Interviewer: What is the target, and where does the binder sit on it?

Designer: It is the PTS system fructose subfamily IIC subunit from Spirochaetota, or possibly one domain of it. A helical minibinder of 63 residues lies across a site made of helices, strands and loops. Every structure and every effect on binding here is computed, not measured.

Interviewer: The target sequence is: MEGLIKMSLIDYINKDAIMIDVQETDKERLLSKMVERLNECGLLLSKDEAEHSIMAREKLMSTGVGNGIAIPHAKTDAVDKIVLTVATIKNGINYKSVDKKKVFIVFMLLAPKDSASENLKVLTTIAKILRDNSHFVEKLINTDKNEDIISLIAKEEMKL

The starting binder is: GLEEELAREPWTDSQKQIARELVRVLEGEGDTDYTVRRAARFSNGWDIALFAIRYALKEAEQR

In silico complex, binder last:
Amino acid sequence: MEGLIKMSLIDYINKDAIMIDVQETDKERLLSKMVERLNECGLLLSKDEAEHSIMAREKLMSTGVGNGIAIPHAKTDAVDKIVLTVATIKNGINYKSVDKKKVFIVFMLLAPKDSASENLKVLTTIAKILRDNSHFVEKLINTDKNEDIISLIAKEEMKL
Amino acid sequence: GLEEELAREPWTDSQKQIARELVRVLEGEGDTDYTVRRAARFSNGWDIALFAIRYALKEAEQR
């Protein structure tokens, strides 16, 4: 039975890795800071490999998906389980998204190379809670505590 | 619309069909687990999913 076990997005998020109101103005520096924070939280087998994988994927095509959101992601040997984290940037950052709009929320997703369909379900679930939901996006941008980010995500996922 | 954007992708008919199904899943239709498992069989399943996400978010914004 290769089916997905019931999952919640917050099961993949370490509260201490969430970064609120990051002060970077450069995409690559932002992504590097997020990877560094994941490493400091003990979530990476290799910081350098995680960073390389994220940057290499981002260079193929921007992961800015519109509506102020980016979802940088990579399959990598740098993790032995799926890792999800969040950063907010209250003033927005030039992410070089295809829609050329600023990004205010970044969901970073790292998955083992052998993670089958679970990683795509995580990505799809993130998109479902964000779709047609500018109110939720505004709440995330204006949140000041990591645990409140987690609560907001859990609440929106319960509505699915 | 969706077919016009799909025409720009260098994907097979099967890959384009998965993209259509993912858009439907994002709109609240269909079976998420089933569609995700099928998308995961493609080496570019992440790219197909990202396309569907960008399309679905753009359509919602235009409403």

What does E4R do?

Designer: This mutant scores above the start and becomes the running best, so E4R is carried forward. The edit reverses a charge in the binder's first helix, but neither Glu4 nor Arg4 keeps a lasting contact with the target. The contacts don't explain the gain.

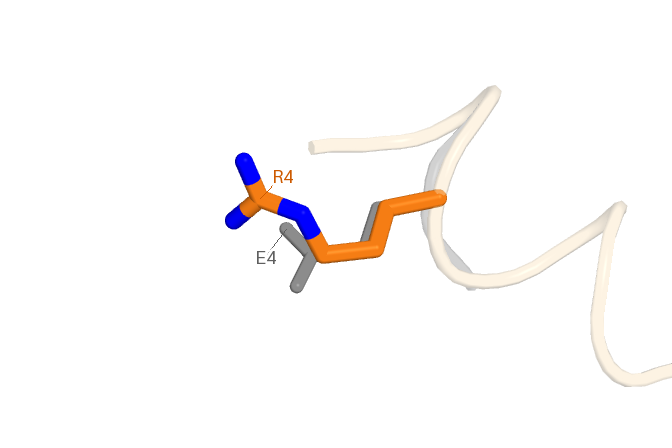
E4R, with the old side chain gray and the new one orange; target residues, blue in close-ups, are too distant to appear here. Each close-up shows one of several predicted models, with close polar atoms joined by dashes; the text goes by what most predictions agree on, which may be fewer bonds.

Interviewer: What about I53K?

Designer: I53K is expected to be a far weaker binder than the running best. Ile53, in the binder's fourth helix, rests against the target's Val65, Leu123 and Ala127. With lysine, the binder cannot be placed reliably. Burying a charge in that nonpolar patch is probably too costly.

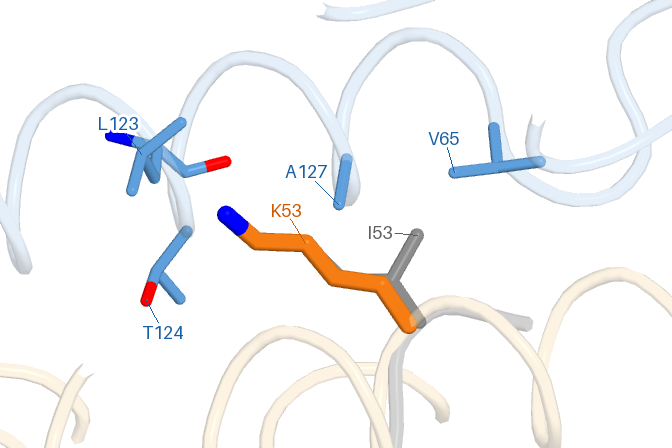
I53K beside target Val65, Leu123, Thr124 and Ala127.

Interviewer: How does A56G fare?

Designer: It scores below the running best. Binder Ala56 only grazes target Arg131, and glycine does the same. Since the contact is unchanged, the cost may come from glycine's flexibility loosening the fourth helix.

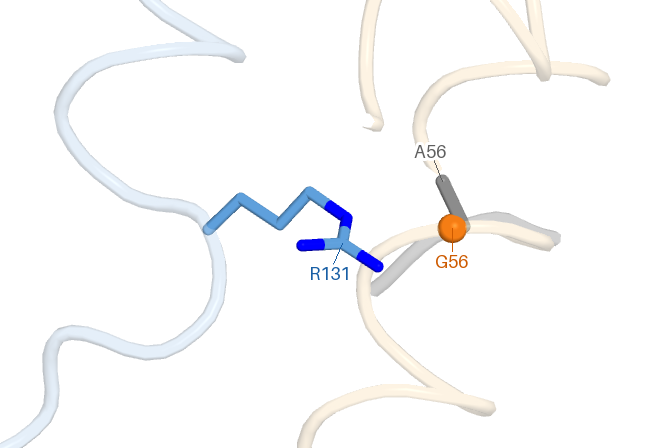
A56G near target Arg131.

Interviewer: And V36Y?

Designer: That mutant is a poorer predicted binder. Val36, in the binder's third helix, fits against target Ser117, Leu120 and Lys121. Tyrosine keeps Lys121 and hydrogen-bonds to target Thr124, but leaves Ser117 and Leu120. Binder Arg37 picks up Ser117, while binder Thr32 loses its hydrogen bond to target Lys128. The ring seems to shift how the helices meet.

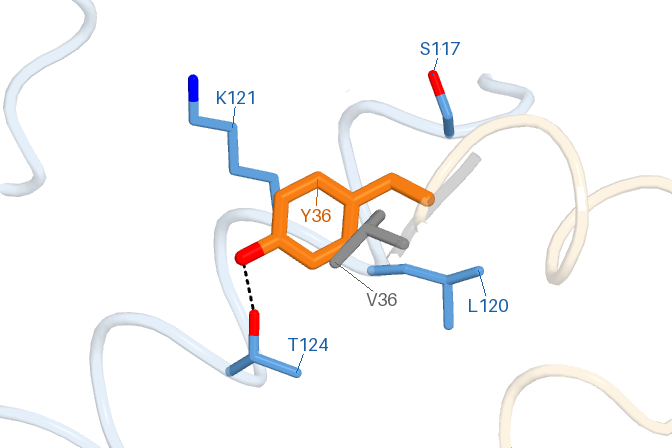
V36Y with target Ser117, Leu120, Lys121 and Thr124.

Interviewer: What happens with L50K?

Designer: It scores far below the running best. Leu50, in the binder's fourth helix, lies against target His73. Lysine meets target Met61 instead and brings its positive charge close to target Arg57. Repulsion and the lost His73 contact probably both count.

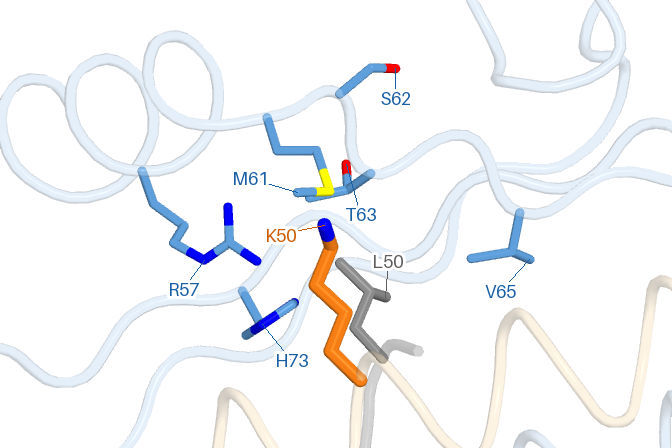
L50K among target Arg57, Met61, Val65 and His73.

Interviewer: What comes of V36W?

Designer: A much weaker binder is expected. Where valine nestles against target Ser117, Leu120 and Lys121, tryptophan yields no dependable bound arrangement. Taken with tyrosine, this suggests too little room for a large ring.

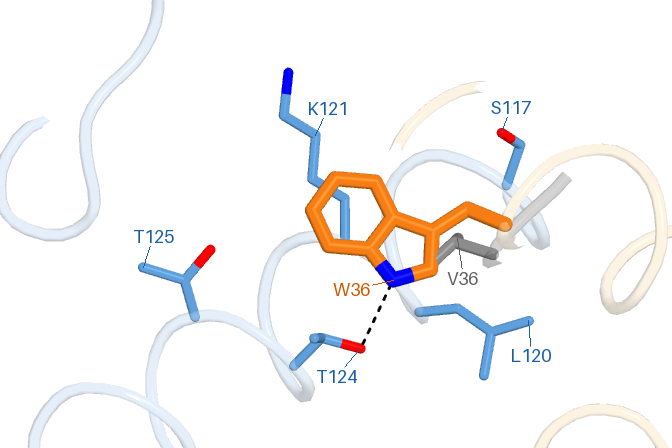
V36W beside target Ser117, Leu120, Lys121 and Thr124.

Interviewer: How about L26M?

Designer: It scores about level with the running best, so leucine stays. Leu26, in the binder's second helix, touches target Ala127. Methionine keeps that contact, reaches target Thr124 and forms a backbone hydrogen bond to target Arg131, as does binder Glu27. Binder Trp46 and Ile53 also gain packing, so a longer list of contacts need not mean better predicted binding.

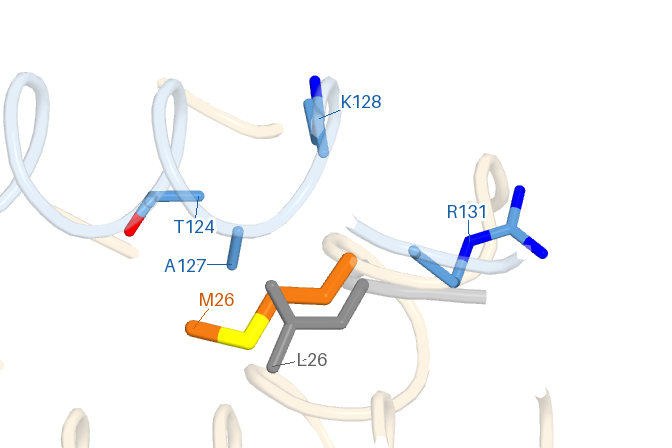
L26M with target Thr124, Ala127, Lys128 and Arg131.

Interviewer: What does A39Y do?

Designer: It makes a far poorer predicted binder. Ala39, in the binder's third helix, just brushes target Leu120. Tyrosine finds no stable partner on the target, and binder Trp46 loses its hydrogen bond to target Asn119. The added bulk may disturb the packing nearby.

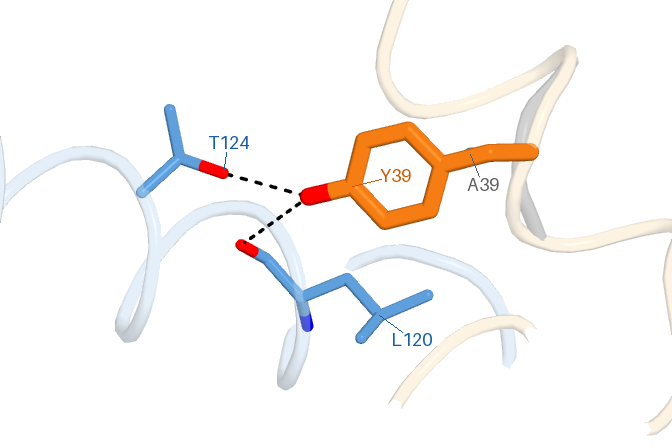
A39Y near target Leu120 and Thr124.

Interviewer: And L26D?

Designer: This mutant scores far below the running best. Leucine covers target Ala127, whereas aspartate leaves the binder's placement uncertain. Given that methionine is tolerated, a short, charged side chain seems a bad match for this nonpolar spot.

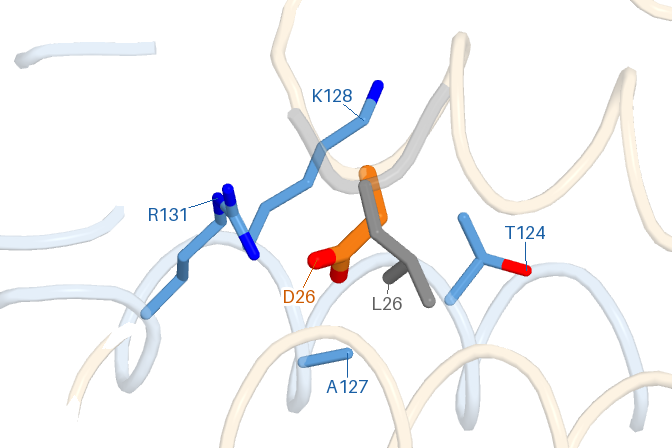
L26D beside target Thr124, Ala127, Lys128 and Arg131.

Interviewer: How does E27Q compare?

Designer: Predicted binding is essentially unchanged, and the edit is not kept. Glutamate and glutamine both lean on target Arg131 from the binder's second helix, so the negative charge apparently adds little.

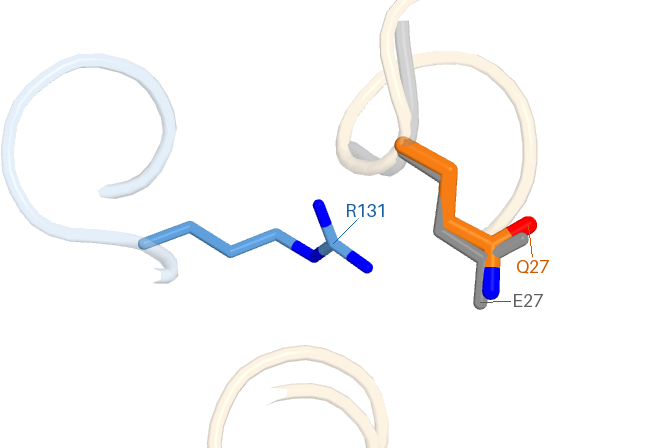
E27Q next to target Arg131.

Interviewer: What about L22T?

Designer: L22T is expected to be a much weaker binder. Leu22, in the binder's second helix, only skims target Thr124. Threonine has no persistent target contact, although binder Leu26 gains a backbone hydrogen bond to target Arg131. These changes hardly explain the drop. Leucine may support the binder's own fold better than the smaller, polar threonine.

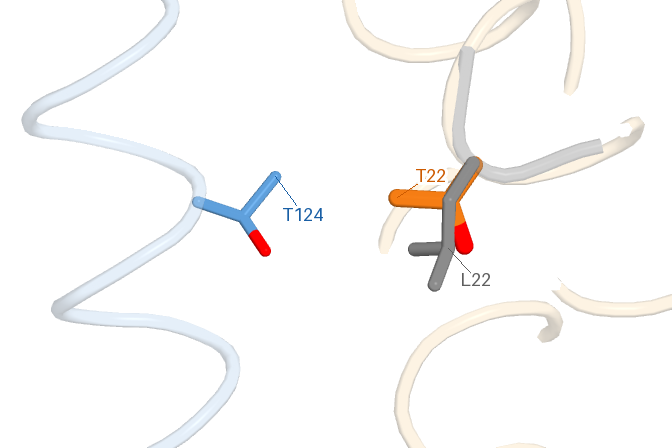
L22T near target Thr124.

Interviewer: What happens with A49G?

Designer: It scores about the same, so alanine stays. Ala49, in the binder's fourth helix, lightly touches target Leu120 and Leu123, and glycine retains only Leu120. Binder Leu57 gains target Leu130, while binder Leu26 and Ala60 lose target Ala127 and Asp132, respectively. The shifts may offset one another.

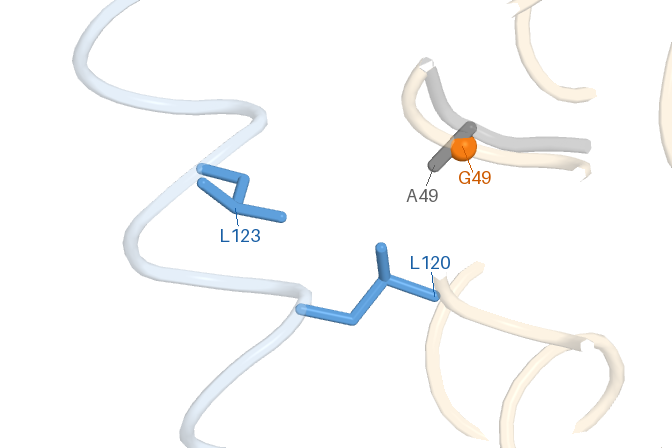
A49G with target Leu120 and Leu123.

Interviewer: And E61Q?

Designer: It is a better predicted binder, making E4R+E61Q the running best. Glu61, in the binder's fourth helix, touches target Asn67 and forms a salt bridge with target Lys101, but also sits near the target's negative Asp99. Glutamine gives up the bridge and only brushes Asn67, to which binder Leu57 gains a backbone hydrogen bond. Relief from repulsion plausibly outweighs the lost bridge.

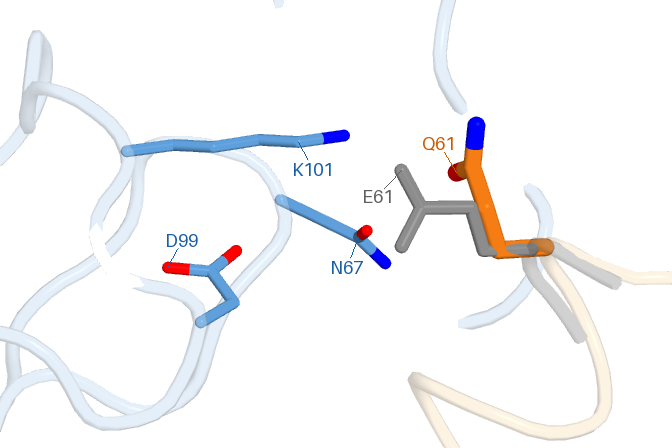
E61Q among target Asn67, Asp99 and Lys101.

Interviewer: How does L50R fare?

Designer: It scores below the new running best, in which binder Leu50 contacts target Val65 and His73. Arginine holds on to His73 but loses Val65 and, like lysine, puts a positive charge near target Arg57. Both results point to repulsion.

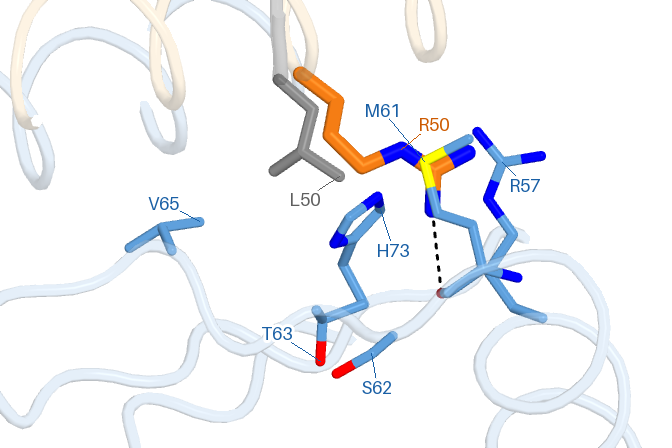
L50R among target Arg57, Met61, Val65 and His73.

Interviewer: What does G45M do?

Designer: The mutant is expected to bind about equally well, and glycine stays. Gly45, in the binder's fourth helix, scarcely reaches target Leu120. Methionine settles against it and target Ala116, which binder Ala40 now touches too. However, binder Trp46 loses Leu120 and its hydrogen bond to target Asn119, so methionine seems to gain at its neighbour's expense.

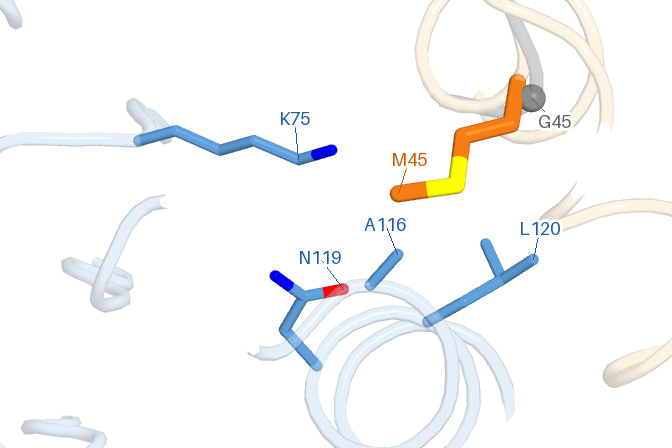
G45M with target Lys75, Ala116, Asn119 and Leu120.

Interviewer: How about R54K?

Designer: It roughly ties with the running best and is not carried forward. Arg54, in the binder's fourth helix, lies along target Met61, Val65 and Val98 and hydrogen-bonds to the backbone of target Ser62. Lysine preserves all but Met61, which binder Leu50 takes up in place of Val65. Either long, basic side chain appears to serve.

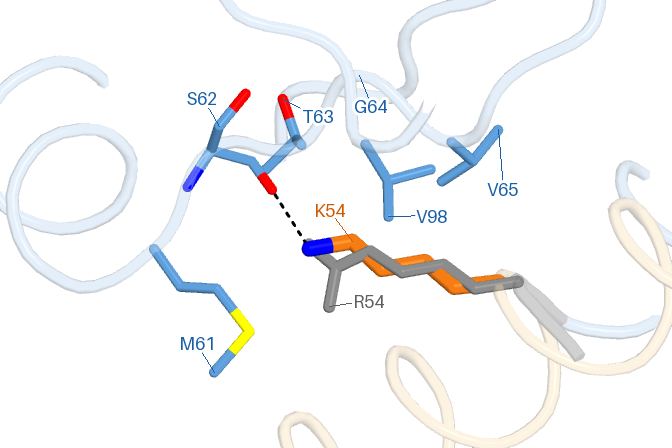
R54K beside target Met61, Ser62, Val65 and Val98.

Interviewer: What comes of L57F?

Designer: It is expected to be a far stronger binder, and the running best becomes E4R+L57F+E61Q. Leu57, in the binder's fourth helix, touches target Arg131 and makes a backbone hydrogen bond to target Asn67. Phenylalanine drops that bond but spans target Val65, Ile69, Ala127, Leu130 and Arg131. The ring probably fills a largely nonpolar hollow that leucine cannot.

Elsewhere, binder Gln61 gains a hydrogen bond to target Asp99, and binder Arg63 a salt bridge with target Asp132, both of which may help. Binder Leu50 trades target Val65 for Met61.

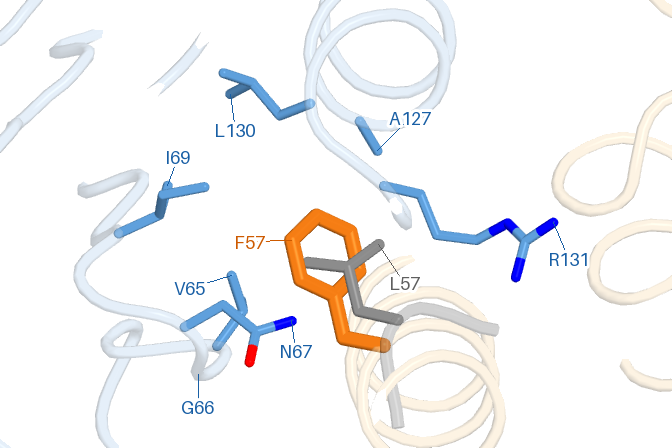
L57F among target Val65, Asn67, Ile69, Ala127, Leu130 and Arg131.

Interviewer: What about L26W?

Designer: It scores far below the running best. Tryptophan keeps leucine's contact with target Ala127 and the backbone hydrogen bond to target Arg131. It also presses on target Thr124 and Lys128 and hydrogen-bonds to the Thr124 backbone, while binder Ala40 gains target Ala116. Yet binder Val25, Asp33 and Ala60 lose their packing against target Lys128, Lys121 and Arg131, respectively. The large ring may wedge the surrounding interface apart.

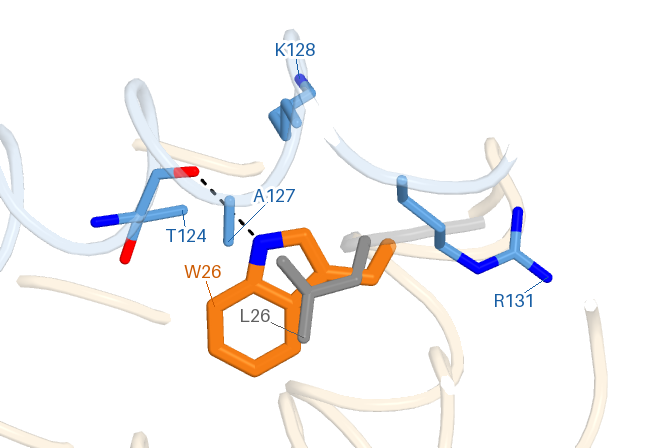
L26W with target Thr124, Ala127, Lys128 and Arg131.

Interviewer: Which design is best overall?

Designer: E4R+L57F+E61Q is a far better predicted binder than the start, and its interface is modelled with confidence. Its sequence is: GLERELAREPWTDSQKQIARELVRVLEGEGDTDYTVRRAARFSNGWDIALFAIRYAFKEAQQR

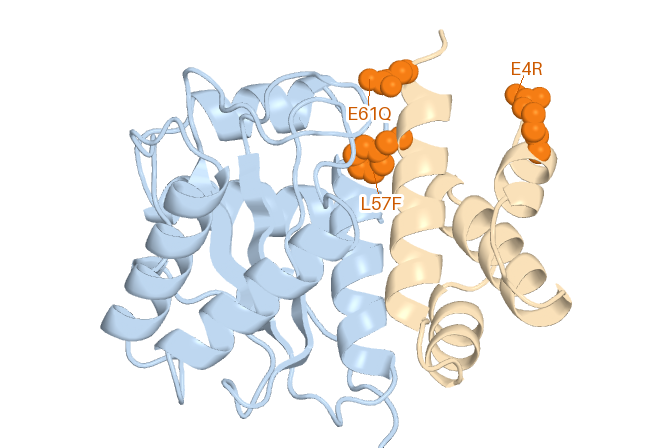
The whole final complex, with the target pale blue, the binder pale orange and the side chains of E4R+L57F+E61Q as orange spheres.

Interviewer: So what does this target want from a binder?

Designer: The predictions favor a nonpolar face on the binder's fourth helix. It sets Phe57 against target Val65, Ile69 and Leu130, Ile53 against target Val65, Leu123 and Ala127, and Leu50 against target Met61 and His73. Binder Trp46 spreads from target His73 to Leu120, though no mutant tests it. On the neighbouring helices, the predictions favor a compact valine at 36, a small residue at 39, leucine at 22, and leucine or methionine at 26.

Around that core, they favor neutral glutamine over glutamate at binder position 61, near target Asp99, and accept arginine or lysine at 54. Binder Asp33, Asp47 and Arg63 pair with target Lys121, Arg57 and Asp132, respectively, though these bridges are also untested. Binder Arg4 is favored for no visible reason.

The things to avoid in the binder are positive charge at 50 or 53, aspartate at 26, large rings at 26, 36 or 39, threonine at 22 and glycine at 56.